# Fitting a nanobody to a DUF7793 domain

An arginine stands out from one strand of the target, a DUF7793 domain-containing protein from a Bacteroidota bacterium. Hydrophobic residues lie beside it, and a largely polar loop runs nearby. The binder is a nanobody aimed at this surface. All structures and binding outcomes described here are computational predictions rather than experimental measurements.

Target sequence: METTEDIHILETQSGSTHLREDGIIHFTAKKDCREDLESAKENIEVIRKIAGNQIRPLLVDLRGYVSQTKESRDYYASDEMANYFSYVALIIDNSISGVIGNFYMGINKPIIPTRLFTSEEKAIEWLKSFDKINLSVS

Starting nanobody: QVQLVEYGGGSVQAGGYLRLSCVASGSSIIDYFFGWYRQAPGKERELVASINDEGGTDYADSVKGRFTISRDNAKNTVYLQMNSLKPEDTAVYYCAAVNAYNPNRIYWGQGTQVTVSS

Here is the predicted structure of the unmutated complex.
């Protein structure tokens, strides 16, 4: 599929994804989602398509999220993710233990800088502070 | 690494109030999210209130308007003000913390008993 100029929401089994005008990838978890490795790989495939071969900031809205398998968590924590994301903001609402246990469980430290938020506006502001103030010449 | 100790539990009659403290050591709490959880006998541990590193709060429906979570970063302490207490608030209350920039582990206190008699 060729890159389109329209900003469209792409649906997967576990949620929806779109590329924002500011270049942030925005994933919203589907309510009552139970994610496994297959759905996680589907999400990454969608993200690869909309990112246009650029490493981009990721906004993950987990407020509807239920659970994920260990294999899914390990996949998202893998070194491969650094090929796609520069910074990750996670939006949570209810249980700190539930989110951590489902997304960054275990002994693996995320290679990508990741921060928790309870406000979408603050999460976007944080991500944009790197993009807007990102005067990097690299 | 942070260590958490809860204070302020006790017995009170319905309609009363208590103020819990969660005192942290080993690290500054400036970058931490905190939650107060409670567990009654035979029940699952449930989230009561949370506060993020910037002071934003959220509450369980069962305590909205009665409980207030707050933080004092200078004193390395998080509080739970519990007003209009009811017998159903009887539980062991636990403080939990997660570092917003390294959210791979949850730190727990040992808990403090709150008993509300009718």
């Amino acid at each position: 599929m060729e890159t389109t100029e329209d900003i469209h929401i792409l649906e997967t089994q576990s949620g929806s994804t779109h590329l924002r005008e500011d270049g942030i990838i925005h994933f919203t978890a589907k309510k009552d989602c139970r994610e496994d490795l297959e759905s996680a790989k589907e999400n990454i495939e969608v993200i690869r398509k909309i990112a246009g071969n650029q490493i981009r900031p990721l906004l993950v809205d987990l407020r509807g999220y239920v659970s994920q398998t260990k294999e899914s968590r390990d996949y998202y924590a893998s070194d491969e993710m650094a090929n796609y994301f520069s910074y990750v903001a996670l939006i949570i609402d209810n249980s700190i233990s539930g989110v951590i246990g489902n997304f960054y469980m275990g002994i693996n430290k995320p290679i990508i800088p990741t921060r928790l938020f309870t406000s979408e506006e603050k999460a976007i502001e944080w991500l944009k502070s790197f993009d807007k103030i990102n005067l990097s010449v690299s | 690494q942070v260590q958490l100790v809860e204070y302020g539990g006790g017995s009170v009659q319905a309609g009363g109030y208590l103020r819990l403290s969660c005192v942290a050591s080993g690290s500054s709490i400036i970058d931490y999210f905190f939650g107060w959880y409670r567990q009654a006998p035979g029940k699952e541990r449930e989230l009561v209130a949370s506060i993020n590193d910037e002071g934003g709060t959220d509450y369980a429906d069962s305590v909205k308007g009665r409980f207030t979570i707050s933080r004092d970063n200078a004193k390395n302490t998080v509080y739970l003000q519990m007003n209009s207490l009811k017998p159903e608030d009887t539980a062991v209350y636990y403080c939990a913390a997660v570092n917003a920039y390294n959210p791979n582990r949850i730190y727990w206190g040992q808990g403090t008993q709150v008993t509300v008699s009718s």

Residues are numbered sequentially along each chain, not by an antibody convention. Each mutant is made from, and compared with, the best design so far, called the parent sequence. Mutations always refer to the binder.

## 1. F33D

F33D is strongly disfavored by the calculation. In the parent sequence, Phe33 of CDR1 rests against the target's Ile92, Leu116 and Phe117. The mutant cannot be placed reliably, so its contacts are unknown. Aspartate probably fails to cover this hydrophobic patch, and burying its charge there would be costly.

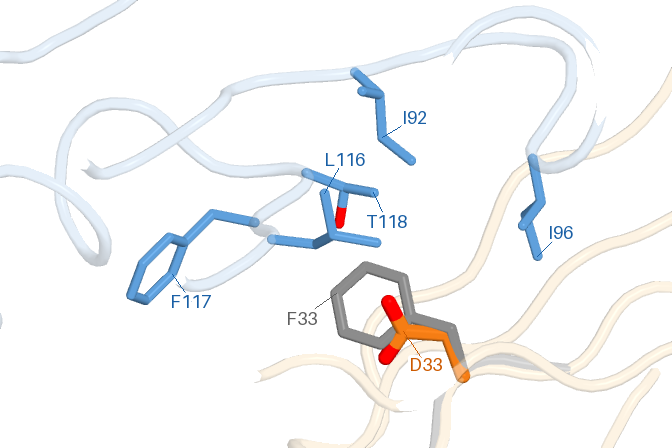
F33D overlaid on the parent pose, with the old side chain gray, the new one orange, and target residues including Ile92, Leu116 and Phe117 blue. Each close-up shows one of several predicted models, with close polar atoms joined by dashes; a bond that most other predictions lack is treated as absent in the text.

## 2. E54Y, A100Y and P103V

Together, E54Y, A100Y and P103V are predicted to be highly deleterious. Glu54 in the parent's CDR2 forms a salt bridge with target Arg115. In CDR3, Ala100 makes a backbone-to-backbone hydrogen bond with target Leu116, while Pro103 lies against target Ile100 and Leu116. No dependable pose emerges, and the loss of charge cannot be separated from the reshaping of CDR3.

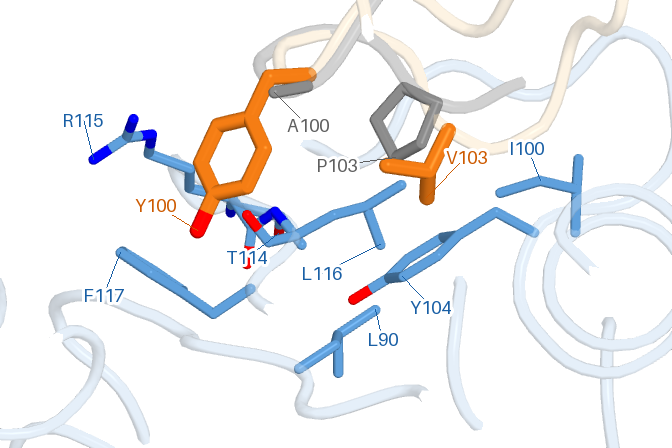
A100Y and P103V overlaid on the parent pose, near target Ile100, Arg115 and Leu116.

## 3. G35L, Y101G and N104E

The calculation disfavors G35L, Y101G and N104E as a set. The binder's Gly35 and Asn104 only graze target Ile96 and Tyr104, respectively, whereas its Tyr101 both lies along target Arg115 and hydrogen-bonds to it. Removing that ring is a plausible cause, although the mutant's position is too uncertain to confirm this.

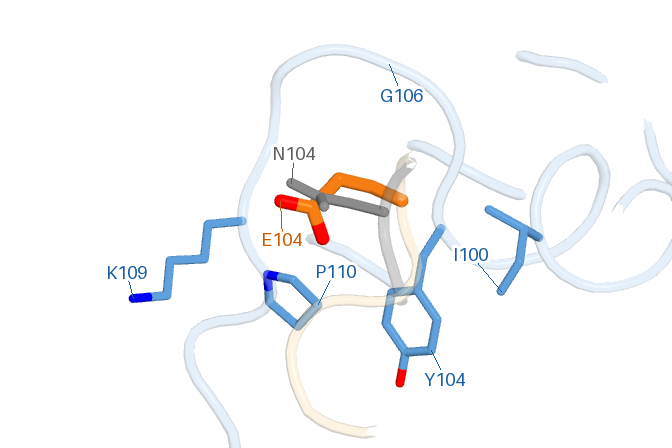
N104E overlaid on the parent pose, near target Tyr104, Lys109 and Pro110.

## 4. A100Y and P103L

Pairing A100Y with P103L is strongly disfavored. Both parent residues meet target Leu116, and the mutant yields no trustworthy arrangement. Tyrosine retains the backbone groups that alanine uses for hydrogen bonding, but its bulk may keep the chains apart. Leucine, meanwhile, lacks proline's restraint on the loop.

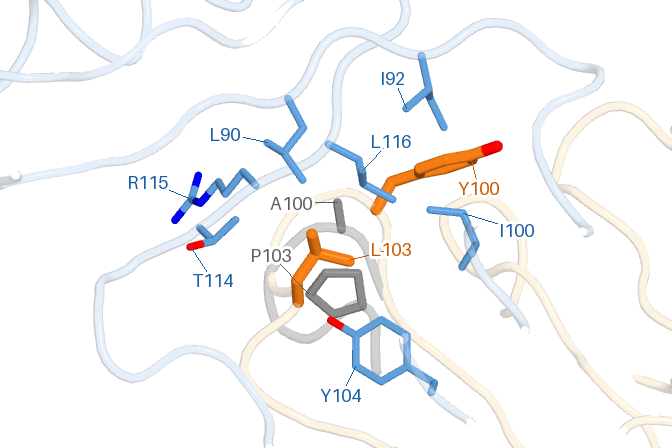
A100Y and P103L near target Ile100, Arg115 and Leu116.

## 5. N52H, D53W and I106L

N52H, D53W and I106L are predicted to be very deleterious in combination. In the parent's CDR2, Asn52 hydrogen-bonds to target Thr118 and Asp53 pairs with target Arg115, while Ile106 of CDR3 contacts target Ser97. Tryptophan cannot form that salt bridge, which may contribute, but the mutant's placement is unresolved.

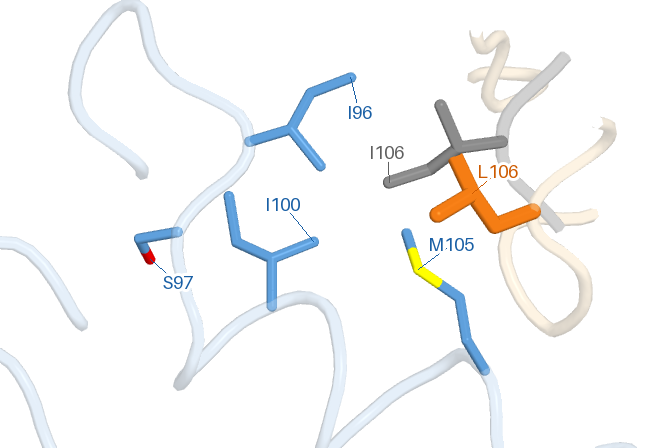
I106L near target Ile96, Ser97 and Ile100.

## 6. F33L, G35R and Y101F

For F33L, G35R and Y101F, the predicted effect is again strongly deleterious. Leucine offers less surface to the target's Ile92 and Leu116, and phenylalanine lacks the hydroxyl available for bonding to target Arg115. Arginine introduces bulk and charge close to target Ile96. Without a credible pose, any of these remains a possible cause.

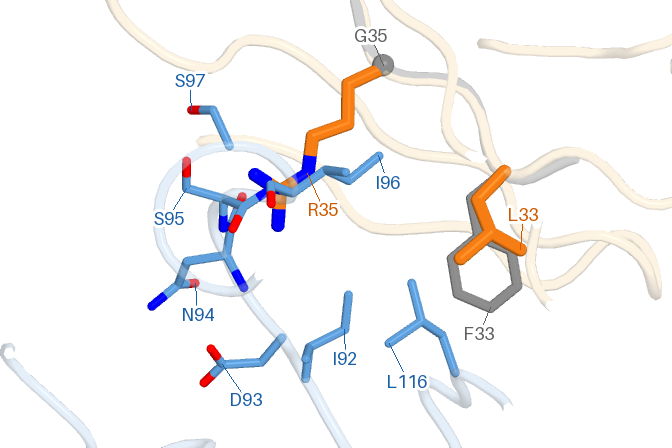
F33L and G35R overlaid on the parent pose, near target Ile92, Ile96 and Leu116.

## 7. V98R and A100D

The mutant carrying V98R and A100D is heavily disfavored. Val98 in the parent's CDR3 sits against target Ile96 and Leu116, close to the backbone bond made by binder Ala100. The calculation finds no convincing fit, perhaps because both mutations bring charge into a closely fitted, largely nonpolar region.

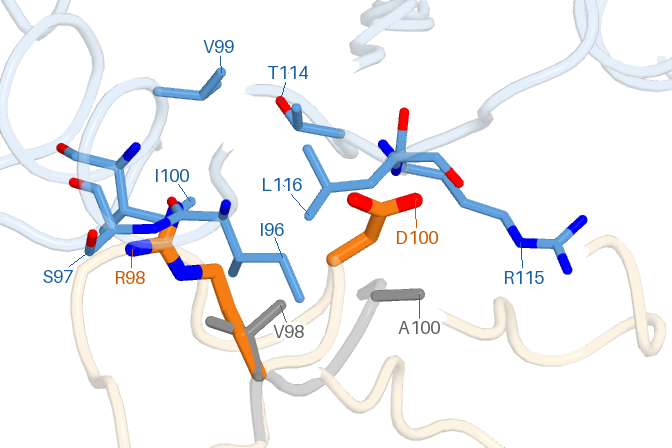
V98R and A100D overlaid on the parent pose, near target Ile96, Arg115 and Leu116.

## 8. F33Y and F34Y

F33Y with F34Y is strongly disfavored by the calculation. Each mutation adds only a hydroxyl, yet the binder can no longer be positioned with confidence. At position 33, that group may lack a partner among the target's hydrophobic residues. Binder Phe34 merely brushes target Ile96, so any effect there could be on the nanobody's own structure.

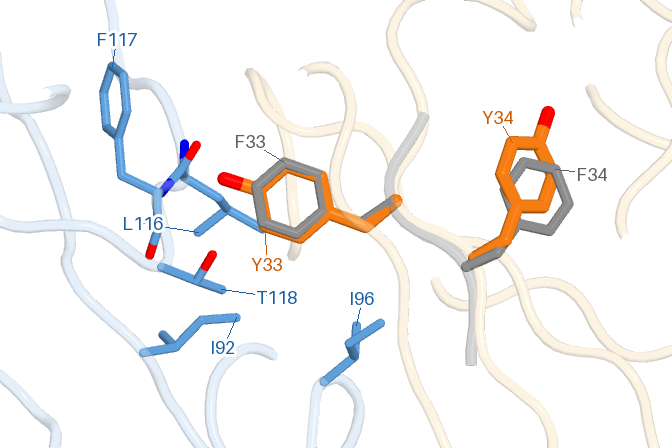
F33Y and F34Y overlaid on the parent pose, near target Ile92, Ile96 and Phe117.

## 9. E54D and V98I

E54D with V98I is predicted to be beneficial. The shorter acid at position 54 changes partners, from target Arg115 to Lys122 on a helix. Binder Ile98 keeps valine's contacts with target Ile96 and Leu116 and also reaches Val99, although binder Phe33 loses touch with target Phe117. Either the new charge pairing or fuller hydrophobic packing could explain the gain. Both mutations enter the parent sequence.

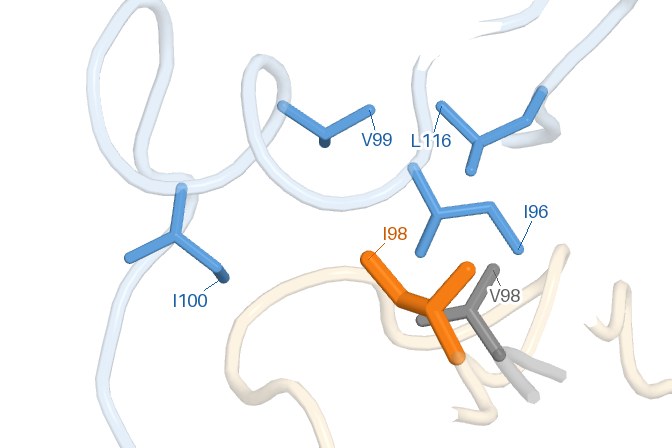
V98I among target Ile96, Val99, Ile100 and Leu116.

## 10. D54Y and Y101W

The combination of D54Y and Y101W is disfavored. Binder Tyr54 still touches target Lys122 but cannot form a salt bridge. Binder Trp101 lies against target Arg115 and Trp126, without the earlier hydrogen bond. Binder Phe33 and Ala100 also gain contacts with target Thr118 and Arg115, respectively. The added packing apparently does not repay the lost polar interactions.

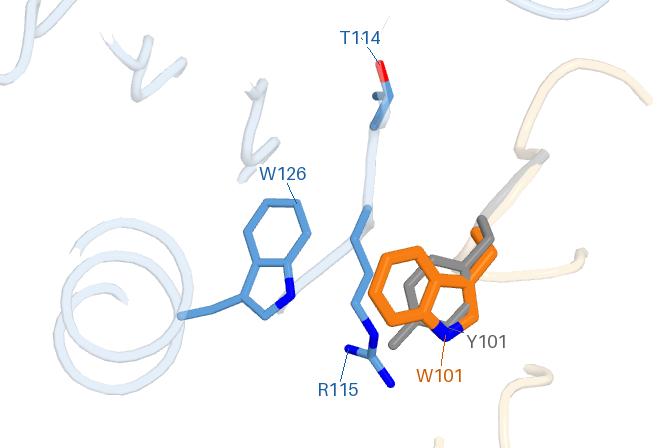
Y101W near target Thr114, Arg115 and Trp126.

## 11. F34M and A100L

F34M and A100L together are predicted to be deleterious, and the pose becomes uncertain. Methionine replaces a ring that has little contact with target Ile96, while leucine enlarges the residue whose backbone bonds to target Leu116. Crowding at position 100 would fit the tyrosine and aspartate mutants too, though none of them changes that position alone.

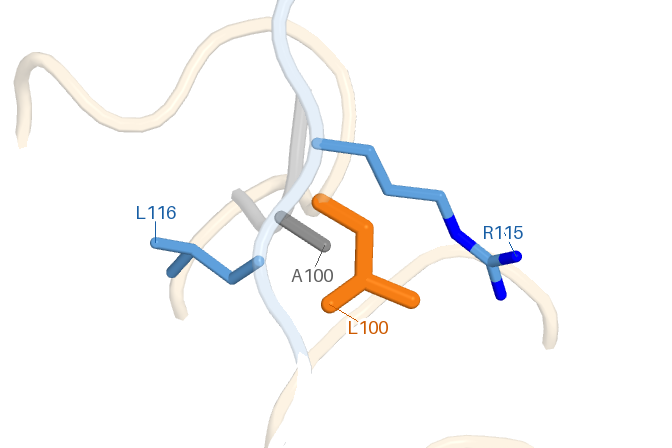
A100L beside target Arg115 and Leu116.

## 12. S50R

The calculation favors S50R. Ser50 of CDR2 scarcely reaches target Asn94, whereas arginine hydrogen-bonds to that residue's backbone and lies against target Asn94, Ile96 and Thr118. Framework Tyr37 also gains a hydrogen bond to target Ser95. The long side chain appears to fill a gap while offering its polar tip to the loop. This mutant becomes the parent sequence.

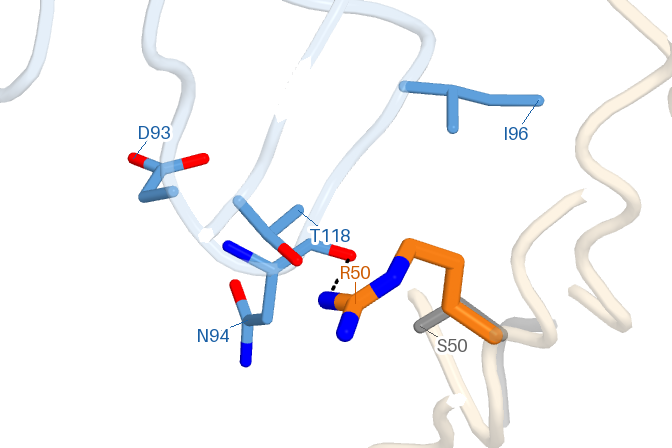
S50R near target Asp93, Asn94, Ile96 and Thr118.

## 13. N102Y, N104G and I106T

N102Y, N104G and I106T, all in CDR3, are jointly predicted to be beneficial. Binder Asn102 only skims target Asn108, but tyrosine settles against target Lys109 and Pro110. Glycine gives up most of binder Asn104's contact with target Tyr104, Ile107 and Asn108, while binder Pro103 now meets that tyrosine.

Binder Thr106 trades contact with target Ser97 and Ile100 for a hydrogen bond to the backbone of target Ile96, which neither isoleucine nor leucine could make with its side chain. The individual contributions are unknown, and all three mutations are carried forward.

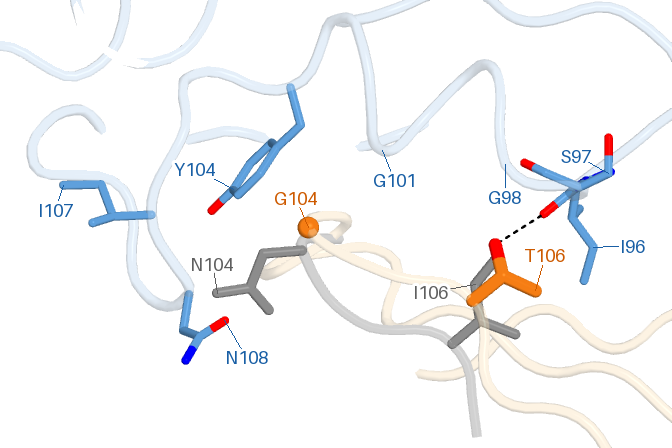
N104G and I106T near target Ile96, Ser97, Tyr104 and Asn108.

## 14. D54E and P103G

D54E with P103G is strongly disfavored and leaves the binder without a well-defined position. In the parent sequence, Asp54 pairs with target Lys122, and Pro103 contacts target Tyr104 and Leu116. Since the starting design accommodates Glu54, suspicion falls more on glycine, which removes both proline's surface and its rigidity.

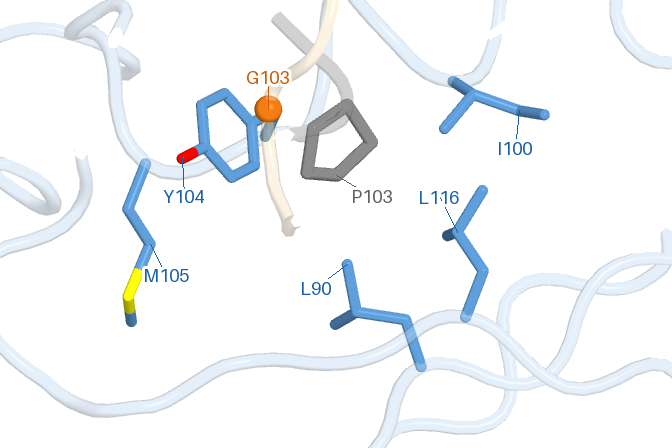
P103G overlaid on the parent pose, near target Ile100, Tyr104 and Leu116.

## 15. F34L and P103F

A large deleterious effect is predicted for F34L with P103F. Binder Leu34, like its predecessor, hardly meets target Ile96. Binder Phe103 keeps target Leu116 and reaches Leu90 and Thr114, but leaves Tyr104. Binder Tyr37 and Tyr102 also lose their packing against target Ser97 and Pro110, respectively. The larger ring may shift the loop at the expense of other contacts.

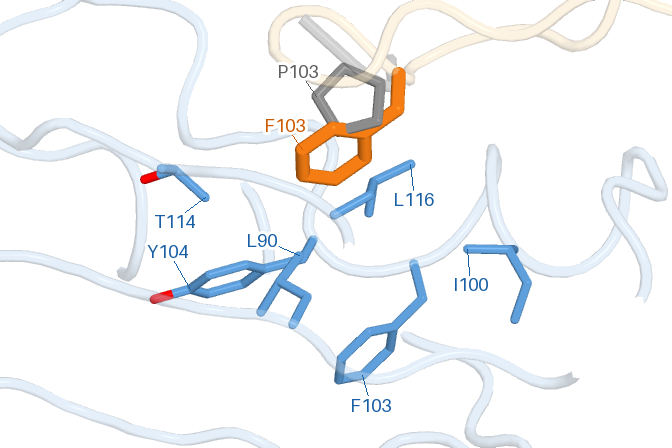
P103F near target Leu90, Tyr104, Thr114 and Leu116.

## 16. D53E and Y101E

D53E with Y101E is sharply disfavored by the calculation. The parent sequence holds target Arg115 through a salt bridge from Asp53 and the ring of Tyr101. Additional negative charge might seem to suit an arginine, but no reliable pose results. The longer acid may be misaligned, or the lost aromatic surface may matter more than charge.

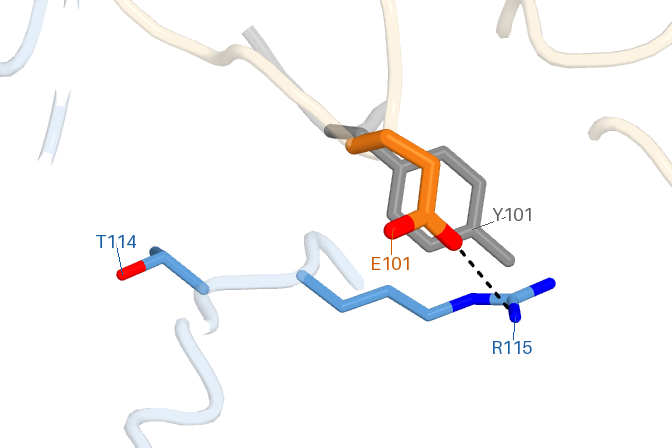
Y101E beside target Thr114 and Arg115.

## What this target wants from a binder

The best design is mutant 13, which carries S50R, E54D, V98I, N102Y, N104G and I106T. It is strongly favored over the starting nanobody by the calculation, although its predicted interface is only moderately confident.

Final sequence: QVQLVEYGGGSVQAGGYLRLSCVASGSSIIDYFFGWYRQAPGKERELVARINDDGGTDYADSVKGRFTISRDNAKNTVYLQMNSLKPEDTAVYYCAAINAYYPGRTYWGQGTQVTVSS

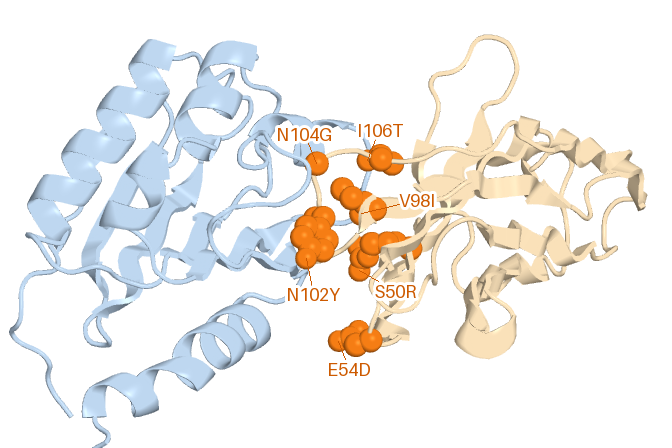
The final complex, with the target pale blue, the binder pale orange and side chains that differ from the start shown as orange spheres.

The predictions favor a nonpolar center, with binder Phe33 and Ile98 covering target Ile96 and Leu116. Beside them, a small Ala100 bonds to the backbone of target Leu116, and a rigid Pro103 fits against target Leu116 and Tyr104.

Around that center, they favor binder Asp53 and Tyr101 at target Arg115, Asp54 at target Lys122, and Asn52 at target Thr118. The target loop from Asn94 to Ser97 is suited by hydrogen-bonding side chains, supplied by binder Tyr37, Arg50, Asp58 and Thr106. Binder Tyr102, accompanied by Gly104, extends the interface to target Lys109 and Pro110. Among the retained mutations, only S50R is tested alone.

The predictions argue most directly against an acid at binder position 33. With less certainty, because these mutations come in groups, they also discourage charge at 98, bulk at 100, replacing Pro103 or Tyr101, altering Phe34 or Gly35, and exchanging the CDR2 acids for aromatic rings.